Reading the interface between a minibinder and a Pseudomonas glyoxalase-family protein

The binder covers a patch of helices and adjoining loops on a glyoxalase/bleomycin resistance protein/dioxygenase from Pseudomonas. Leucines lie among acidic side chains on this surface, with a lysine and an arginine on a neighboring helix.

Target sequence: MSIKAIPEDFHTVTVYLGVHDGNAAIDFYKRAFNAREEFRLDRPDGRVGHAELYIGDTRIMLSEPCDEGALSSPVLTPTADCSHKATVGLHLYVENVDLTYELVTDEEDVVVVSGLKDQFYGDRSFTLCDPFGHLWFISSHKEDVSAEEIKARAQRLFQGHDREL

The starting minibinder has 91 residues and meets the patch with its first two helices: SEEEAEKIIEQIKRDYEIVKKKSKHMIEKGPKEKQVRFAKALARFAKKRMEKYTPRNKEVAKEGLAEIAKMFEEAGNEEAAEILRDVIENN

This is the structural model for those sequences.
Amino acid sequence: MSIKAIPEDFHTVTVYLGVHDGNAAIDFYKRAFNAREEFRLDRPDGRVGHAELYIGDTRIMLSEPCDEGALSSPVLTPTADCSHKATVGLHLYVENVDLTYELVTDEEDVVVVSGLKDQFYGDRSFTLCDPFGHLWFISSHKEDVSAEEIKARAQRLFQGHDREL
Amino acid sequence: SEEEAEKIIEQIKRDYEIVKKKSKHMIEKGPKEKQVRFAKALARFAKKRMEKYTPRNKEVAKEGLAEIAKMFEEAGNEEAAEILRDVIENN
């Protein structure tokens, strides 16, 4: 019986989110992104100490910050309104971005950062800040566009923008 | 084309499988007020999509929507169920 250094249930990199309310976050990700709870450890006070969810094929981790001393974890909970630029964004492919847009953007405390539109690189996407301050780029793939064509389209947009200025 | 029509039917079925999972979670965990809010959002989505569907595609969507409405009815949320039945009857 062999122990695998990288468990088969995980990709090499796993996102680990800090959230101010673990129970609310798990519930929100289940509603918004069809997440399934895989594992959790509760603190004695009933708050979430650690949780792991699947969104599609990807396992993610989350926890509430534990600030019980000067040596507490540096896990940060972003401001819920994303009033400043995030340092990390999570990109999520979904089966139907129009369905996700309608069902998720009506949720309380969800802020639409960029509306639903077709992008030059072949995705249809929108961007939101979730109730816990995390930034999500949510897309459905609509068109296979080669890397060379993407670069060409990007260059045309830049040149057109310059001429307008 | 017949291939494009088949793709749309398959997408509708996948959409309502996703909706079914979300509805089950809402019924298990969400207060009835949030269930109603969810039903209103689903109604908006369904109406908007049905405006562009063929009659055959509409029937597939209505079948999916009827299944969701029944889930809310059996869970005791008649308001959520009626919102969805309204979409079925008026589109």

Every structure and every verdict on binding here comes from prediction, not measurement. Each variant is made from the working design, the best one so far, and is compared with it.

The first variant carries L42V in helix 2, and the modelled interface is essentially unchanged. Leucine only grazes target Leu103, and the shorter valine does the same, so little seems to depend on the difference. The starting sequence remains the working design.

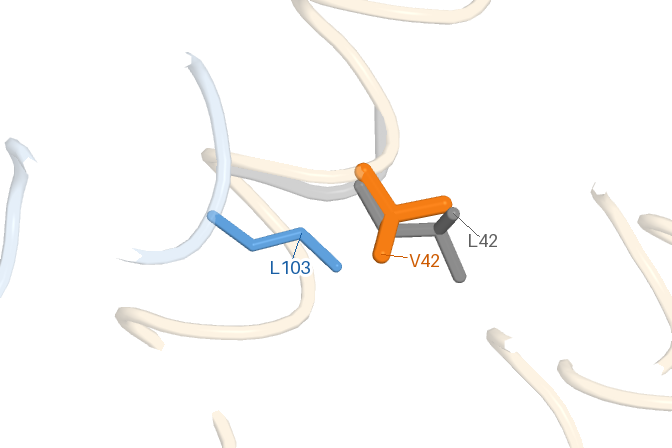
L42V beside target Leu103, with the old side chain gray, the new one orange and target residues blue. In every panel, a dashed line is a polar contact in that particular model; the discussion ignores those that don't recur across predictions.

With F45S, also in helix 2, the modelled interface deteriorates sharply. Binder Phe45 lies against target Asp98, Leu99 and Glu102, whereas the serine variant cannot be placed reliably on the target. A small hydroxyl side chain probably cannot replace the ring's broad nonpolar surface, and Phe45 stays.

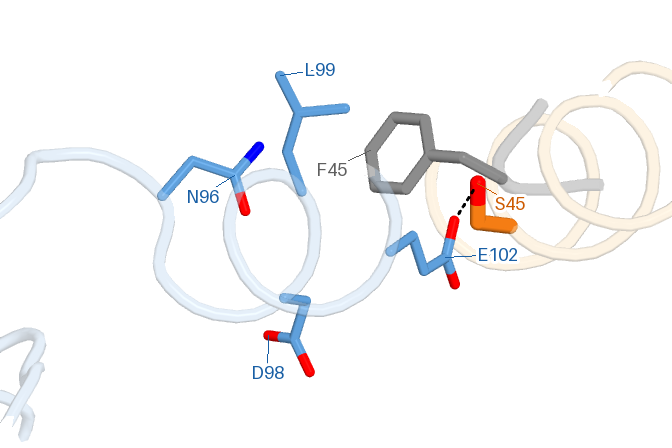
F45S with target Asn96, Asp98, Leu99 and Glu102.

Pairing I18H in helix 1 with L42V makes no appreciable difference in silico. Binder Ile18 rests on target Glu95 and Leu99, and histidine keeps only the leucine contact, while Val42 again skims target Leu103. Neither replacement is adopted.

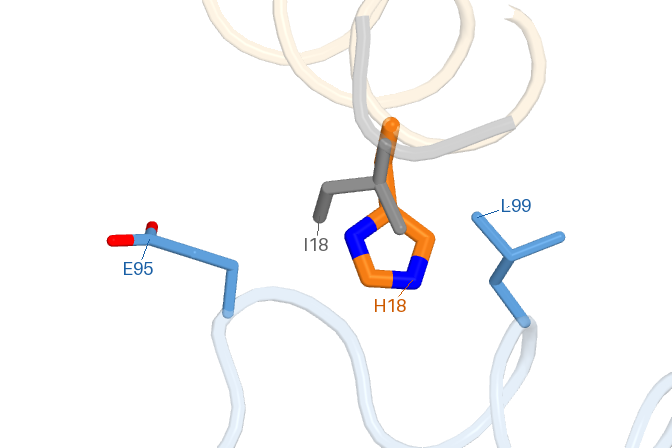
I18H next to target Glu95 and Leu99.

The variant combining K22R and F45R underperforms badly in silico. In the working design, Lys22 of helix 1 hydrogen-bonds to the target backbone at Arg31 and Ala32 and leans on target Leu103. The variant has no dependable pose. Losing the Phe45 ring is a plausible cause, given the serine result, but the two effects cannot be separated, and both replacements are dropped.

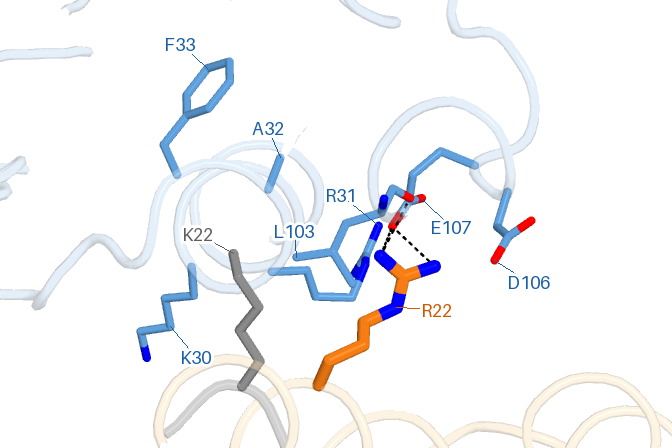
K22R amid target residues including Arg31, Ala32 and Leu103.

Next come G30F and K34F together, and the modelled interface improves greatly. Gly30, in a binder loop, has no lasting contact, but Phe30 lies against target Lys30 and Arg31. In helix 2, Lys34 holds a positive charge near target Arg31, and Phe34 packs against that arginine instead. The pair probably trades repulsion for aromatic packing along long basic side chains.

The binder also shifts. Its Arg37 gains a salt bridge to target Glu107 while nearing target Arg31, and its Ala41 reaches target Glu102. Binder Asp15 and Val19 let go of target Asn96 and Leu99, respectively. Both replacements enter the working design.

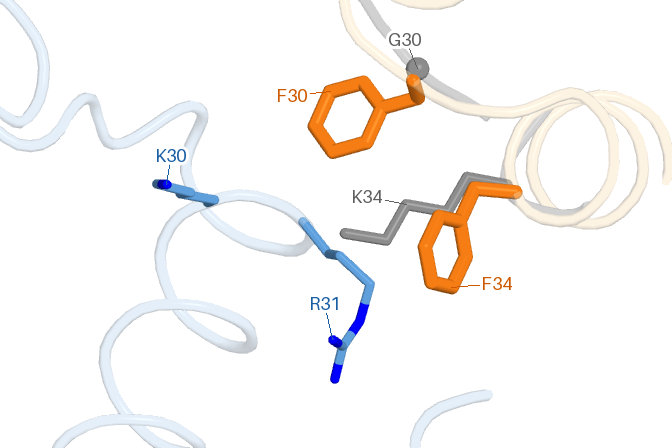
G30F and K34F with target Lys30 and Arg31, the old binder laid onto the new pose.

F45E makes the modelled interface deteriorate severely. Binder Phe45 now covers target Asn96, Asp98 and Leu99, and with glutamate no trustworthy pose emerges. The replacement likely both removes nonpolar packing and brings a negative charge toward Asp98. It is discarded.

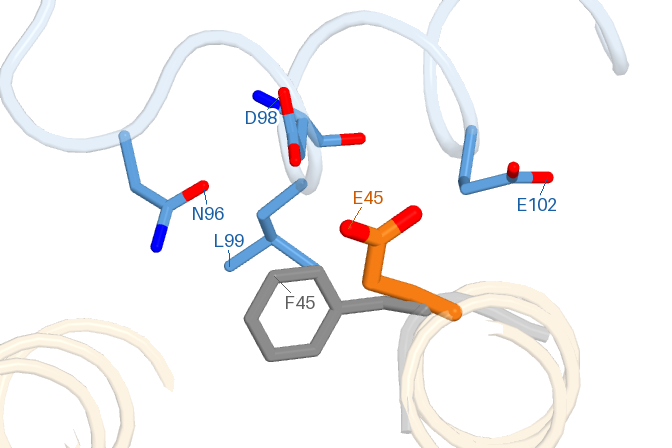
F45E laid onto the earlier pose, with target Asn96, Asp98, Leu99 and Glu102.

A variant with I18Y and A41F underperforms by a wide margin in silico. Beforehand, binder Ile18 touches target Glu95, and binder Ala41 in helix 2 sits against target Glu102 and Leu103. Afterward the binder's placement is uncertain. Either larger side chain might crowd the interface, and this pair, which is set aside, cannot show which.

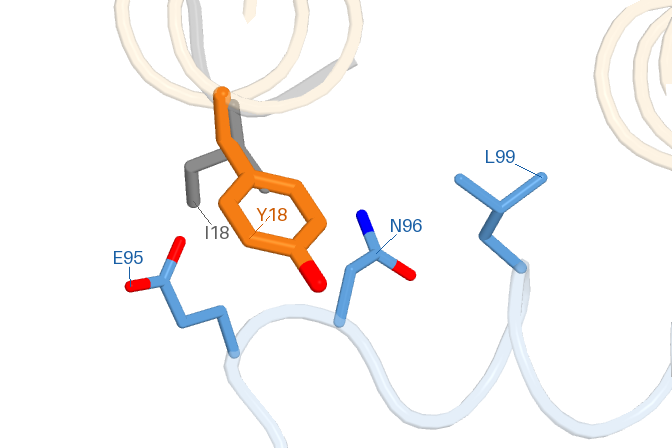
I18Y laid onto the earlier pose, near target Glu95, Asn96 and Leu99.

K22E reverses a charge in helix 1 and outperforms the working design in silico. Binder Lys22 at this stage hydrogen-bonds to target Asn34, whereas glutamate only brushes target Glu95 and Leu99, which hardly explains the gain. The benefit may arise elsewhere: binder His25 now bonds to target Asn34, and binder Val19 and Phe34 meet target Leu99 and Leu103, respectively. Glu22 is carried forward.

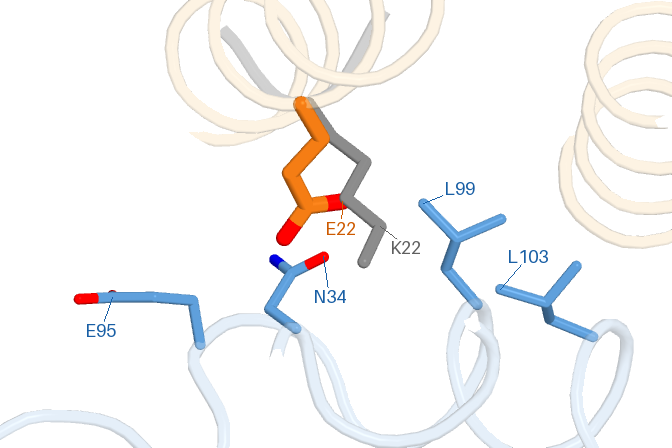
K22E with target Asn34, Glu95, Leu99 and Leu103.

When F34K restores the original lysine, the modelled interface deteriorates steeply. Binder Phe34 spans target Arg31 and Leu103. Lysine still touches the arginine, but it loses the leucine and puts like charges together again. Since Phe30 is unchanged, this variant shows that Phe34 matters in its own right, and it stays.

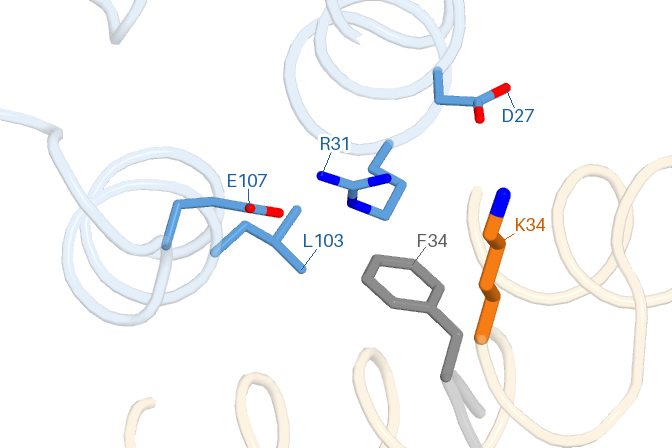
F34K with target Asp27, Arg31, Leu103 and Glu107.

Together, F34H and F38S underperform heavily in silico. Histidine keeps the contact with target Arg31 but not Leu103. Binder Phe38, a turn further along helix 2, lies on target Leu99 and Leu103, while serine scarcely reaches the latter. Uncovering the leucines is the likely cost, though each replacement's share is unknown. Neither is kept.

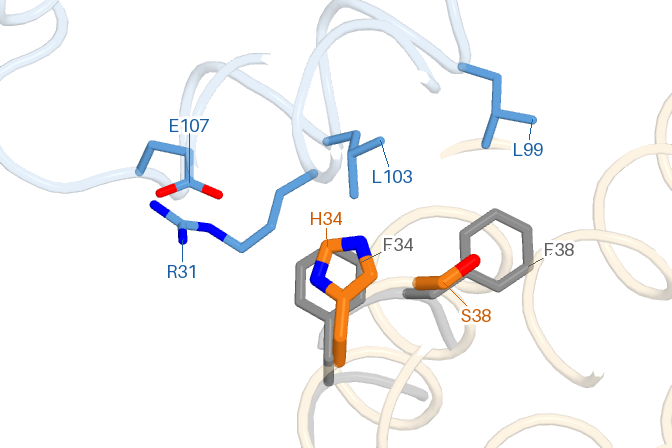
F34H and F38S with target Arg31, Leu99, Leu103 and Glu107.

With I18M and K48R, the modelled interface deteriorates. Methionine touches target Glu95 as isoleucine does, and arginine in helix 2 preserves lysine's salt bridge to target Glu102. The contacts do not account for the decline, and the working design stands.

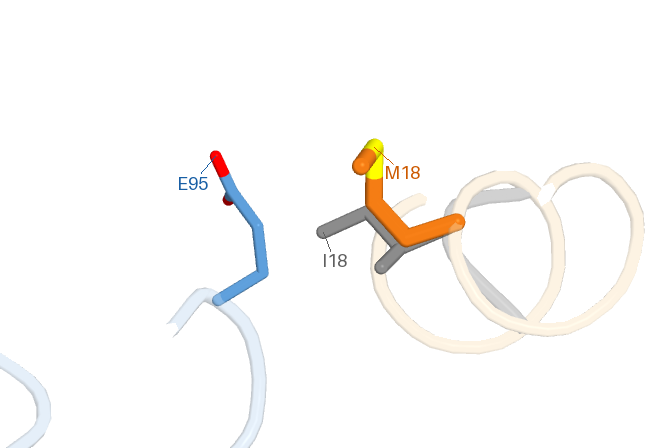
I18M beside target Glu95.

The R37N variant, altered in helix 2, strongly underperforms in silico. Binder Arg37 forms salt bridges with target Asp106 and Glu107, while the short, neutral asparagine holds no consistent contact. Binder Val19, Phe30 and Phe34 also lose packing. Reaching those acids apparently outweighs lying near the positive target Arg31, and Arg37 is retained.

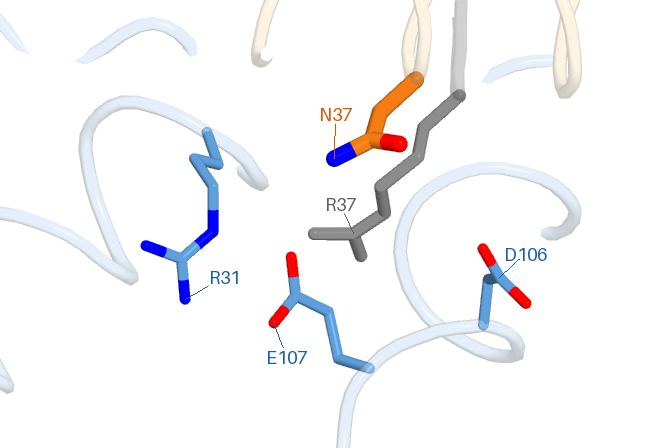
R37N with target Arg31, Asp106 and Glu107.

I18Y is now made alone, and the modelled interface improves. Isoleucine touches only target Glu95, but the larger tyrosine extends to Asn96 as well, a plausible source of the gain. Binder Glu22 takes over from His25 in bonding to target Asn34, while binder Val19 and Phe38 leave target Leu99. Tyr18 joins the working design. This casts suspicion on A41F in the earlier pair, although that variant also lacked Glu22.

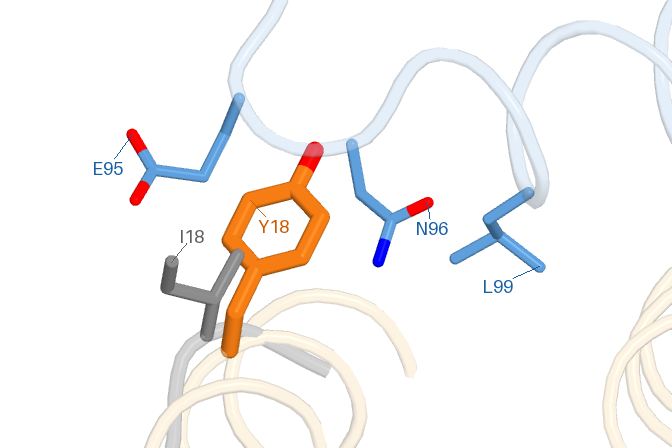
I18Y with target Glu95, Asn96 and Leu99.

Under A41G plus K52E, both in helix 2, the modelled interface deteriorates greatly. Binder Ala41 fits against target Glu102 and Leu103, which glycine hardly reaches. Binder Arg37 loses its bridge to target Asp106, and Glu22 yields the bond with target Asn34 to His25. Glycine may leave a gap and loosen the helix. Position 52 makes no stable contact either way, but its charge reversal near an acidic surface could contribute. Both are dropped.

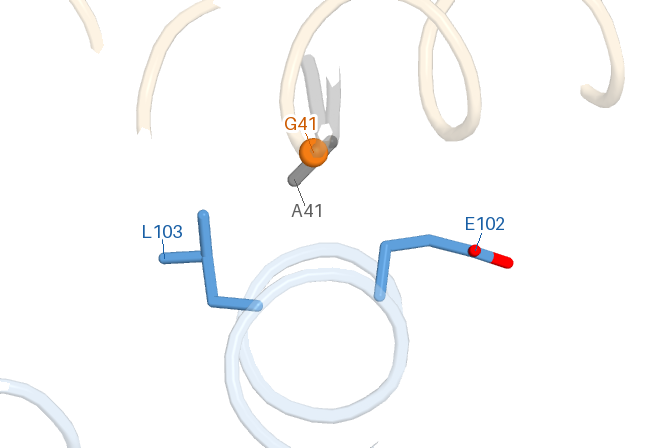
A41G next to target Glu102 and Leu103.

Y18N underperforms the working design in silico. Where tyrosine covers target Glu95 and Asn96, asparagine only grazes Glu95. Binder Val19 and His25 regain contacts as Glu22 loses its hydrogen bond, but this apparently does not make up for the ring. Tyr18 remains.

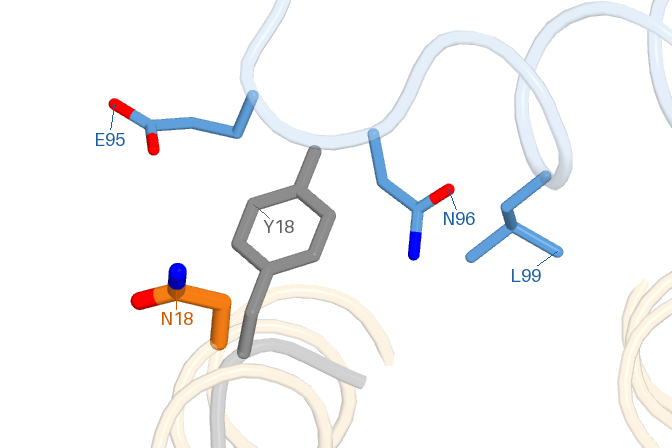
Y18N with target Glu95, Asn96 and Leu99.

F34Y adds a hydroxyl group, and the modelled interface deteriorates. Tyrosine stays against target Arg31 but loses Leu103, as lysine and histidine do, and the bond to target Asn34 again passes from binder Glu22 to His25. A wholly nonpolar ring seems better suited to this spot, so Phe34 is kept.

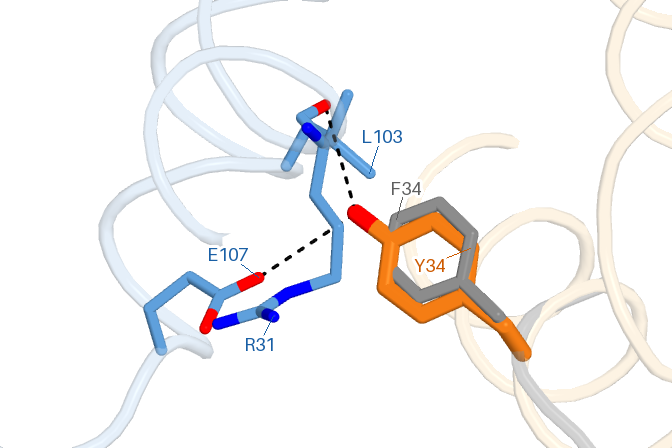
F34Y with target Arg31, Leu103 and Glu107.

The best design overall carries I18Y, K22E, G30F and K34F. It far outperforms the start in silico, and its interface is predicted with confidence.

Final sequence: SEEEAEKIIEQIKRDYEYVKKESKHMIEKFPKEFQVRFAKALARFAKKRMEKYTPRNKEVAKEGLAEIAKMFEEAGNEEAAEILRDVIENN

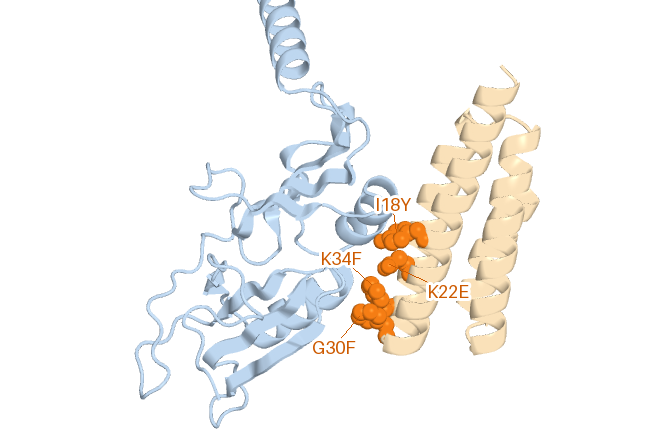
The final complex, with the target pale blue, the binder pale orange and the side chains that differ from the start as orange spheres.

Against this target, the predictions favor a binder helix that covers the leucines with nonpolar side chains and meets the surrounding acids with long basic ones. Binder Phe34, Phe38 and the small Ala41 cover target Leu103, and Phe45 covers target Leu99 and its neighbors. Binder Arg37 pairs with target Asp106 and Glu107. Binder Arg44 and Lys48 pair with target Glu102, and Arg49 with target Asp98, though these last are never tested alone.

At the edges, the predictions favor aromatic rings: binder Tyr18 over target Glu95 and Asn96, and Phe34 against target Arg31, accompanied by Phe30, whose separate contribution is unknown. They also prefer glutamate to lysine at binder position 22. They disfavor small polar or charged residues at binder position 45, lysine or a polar ring at 34, and asparagine at 18 or 37. Glycine or phenylalanine at 41 and serine at 38 also look unfavorable, but that evidence comes only from paired replacements.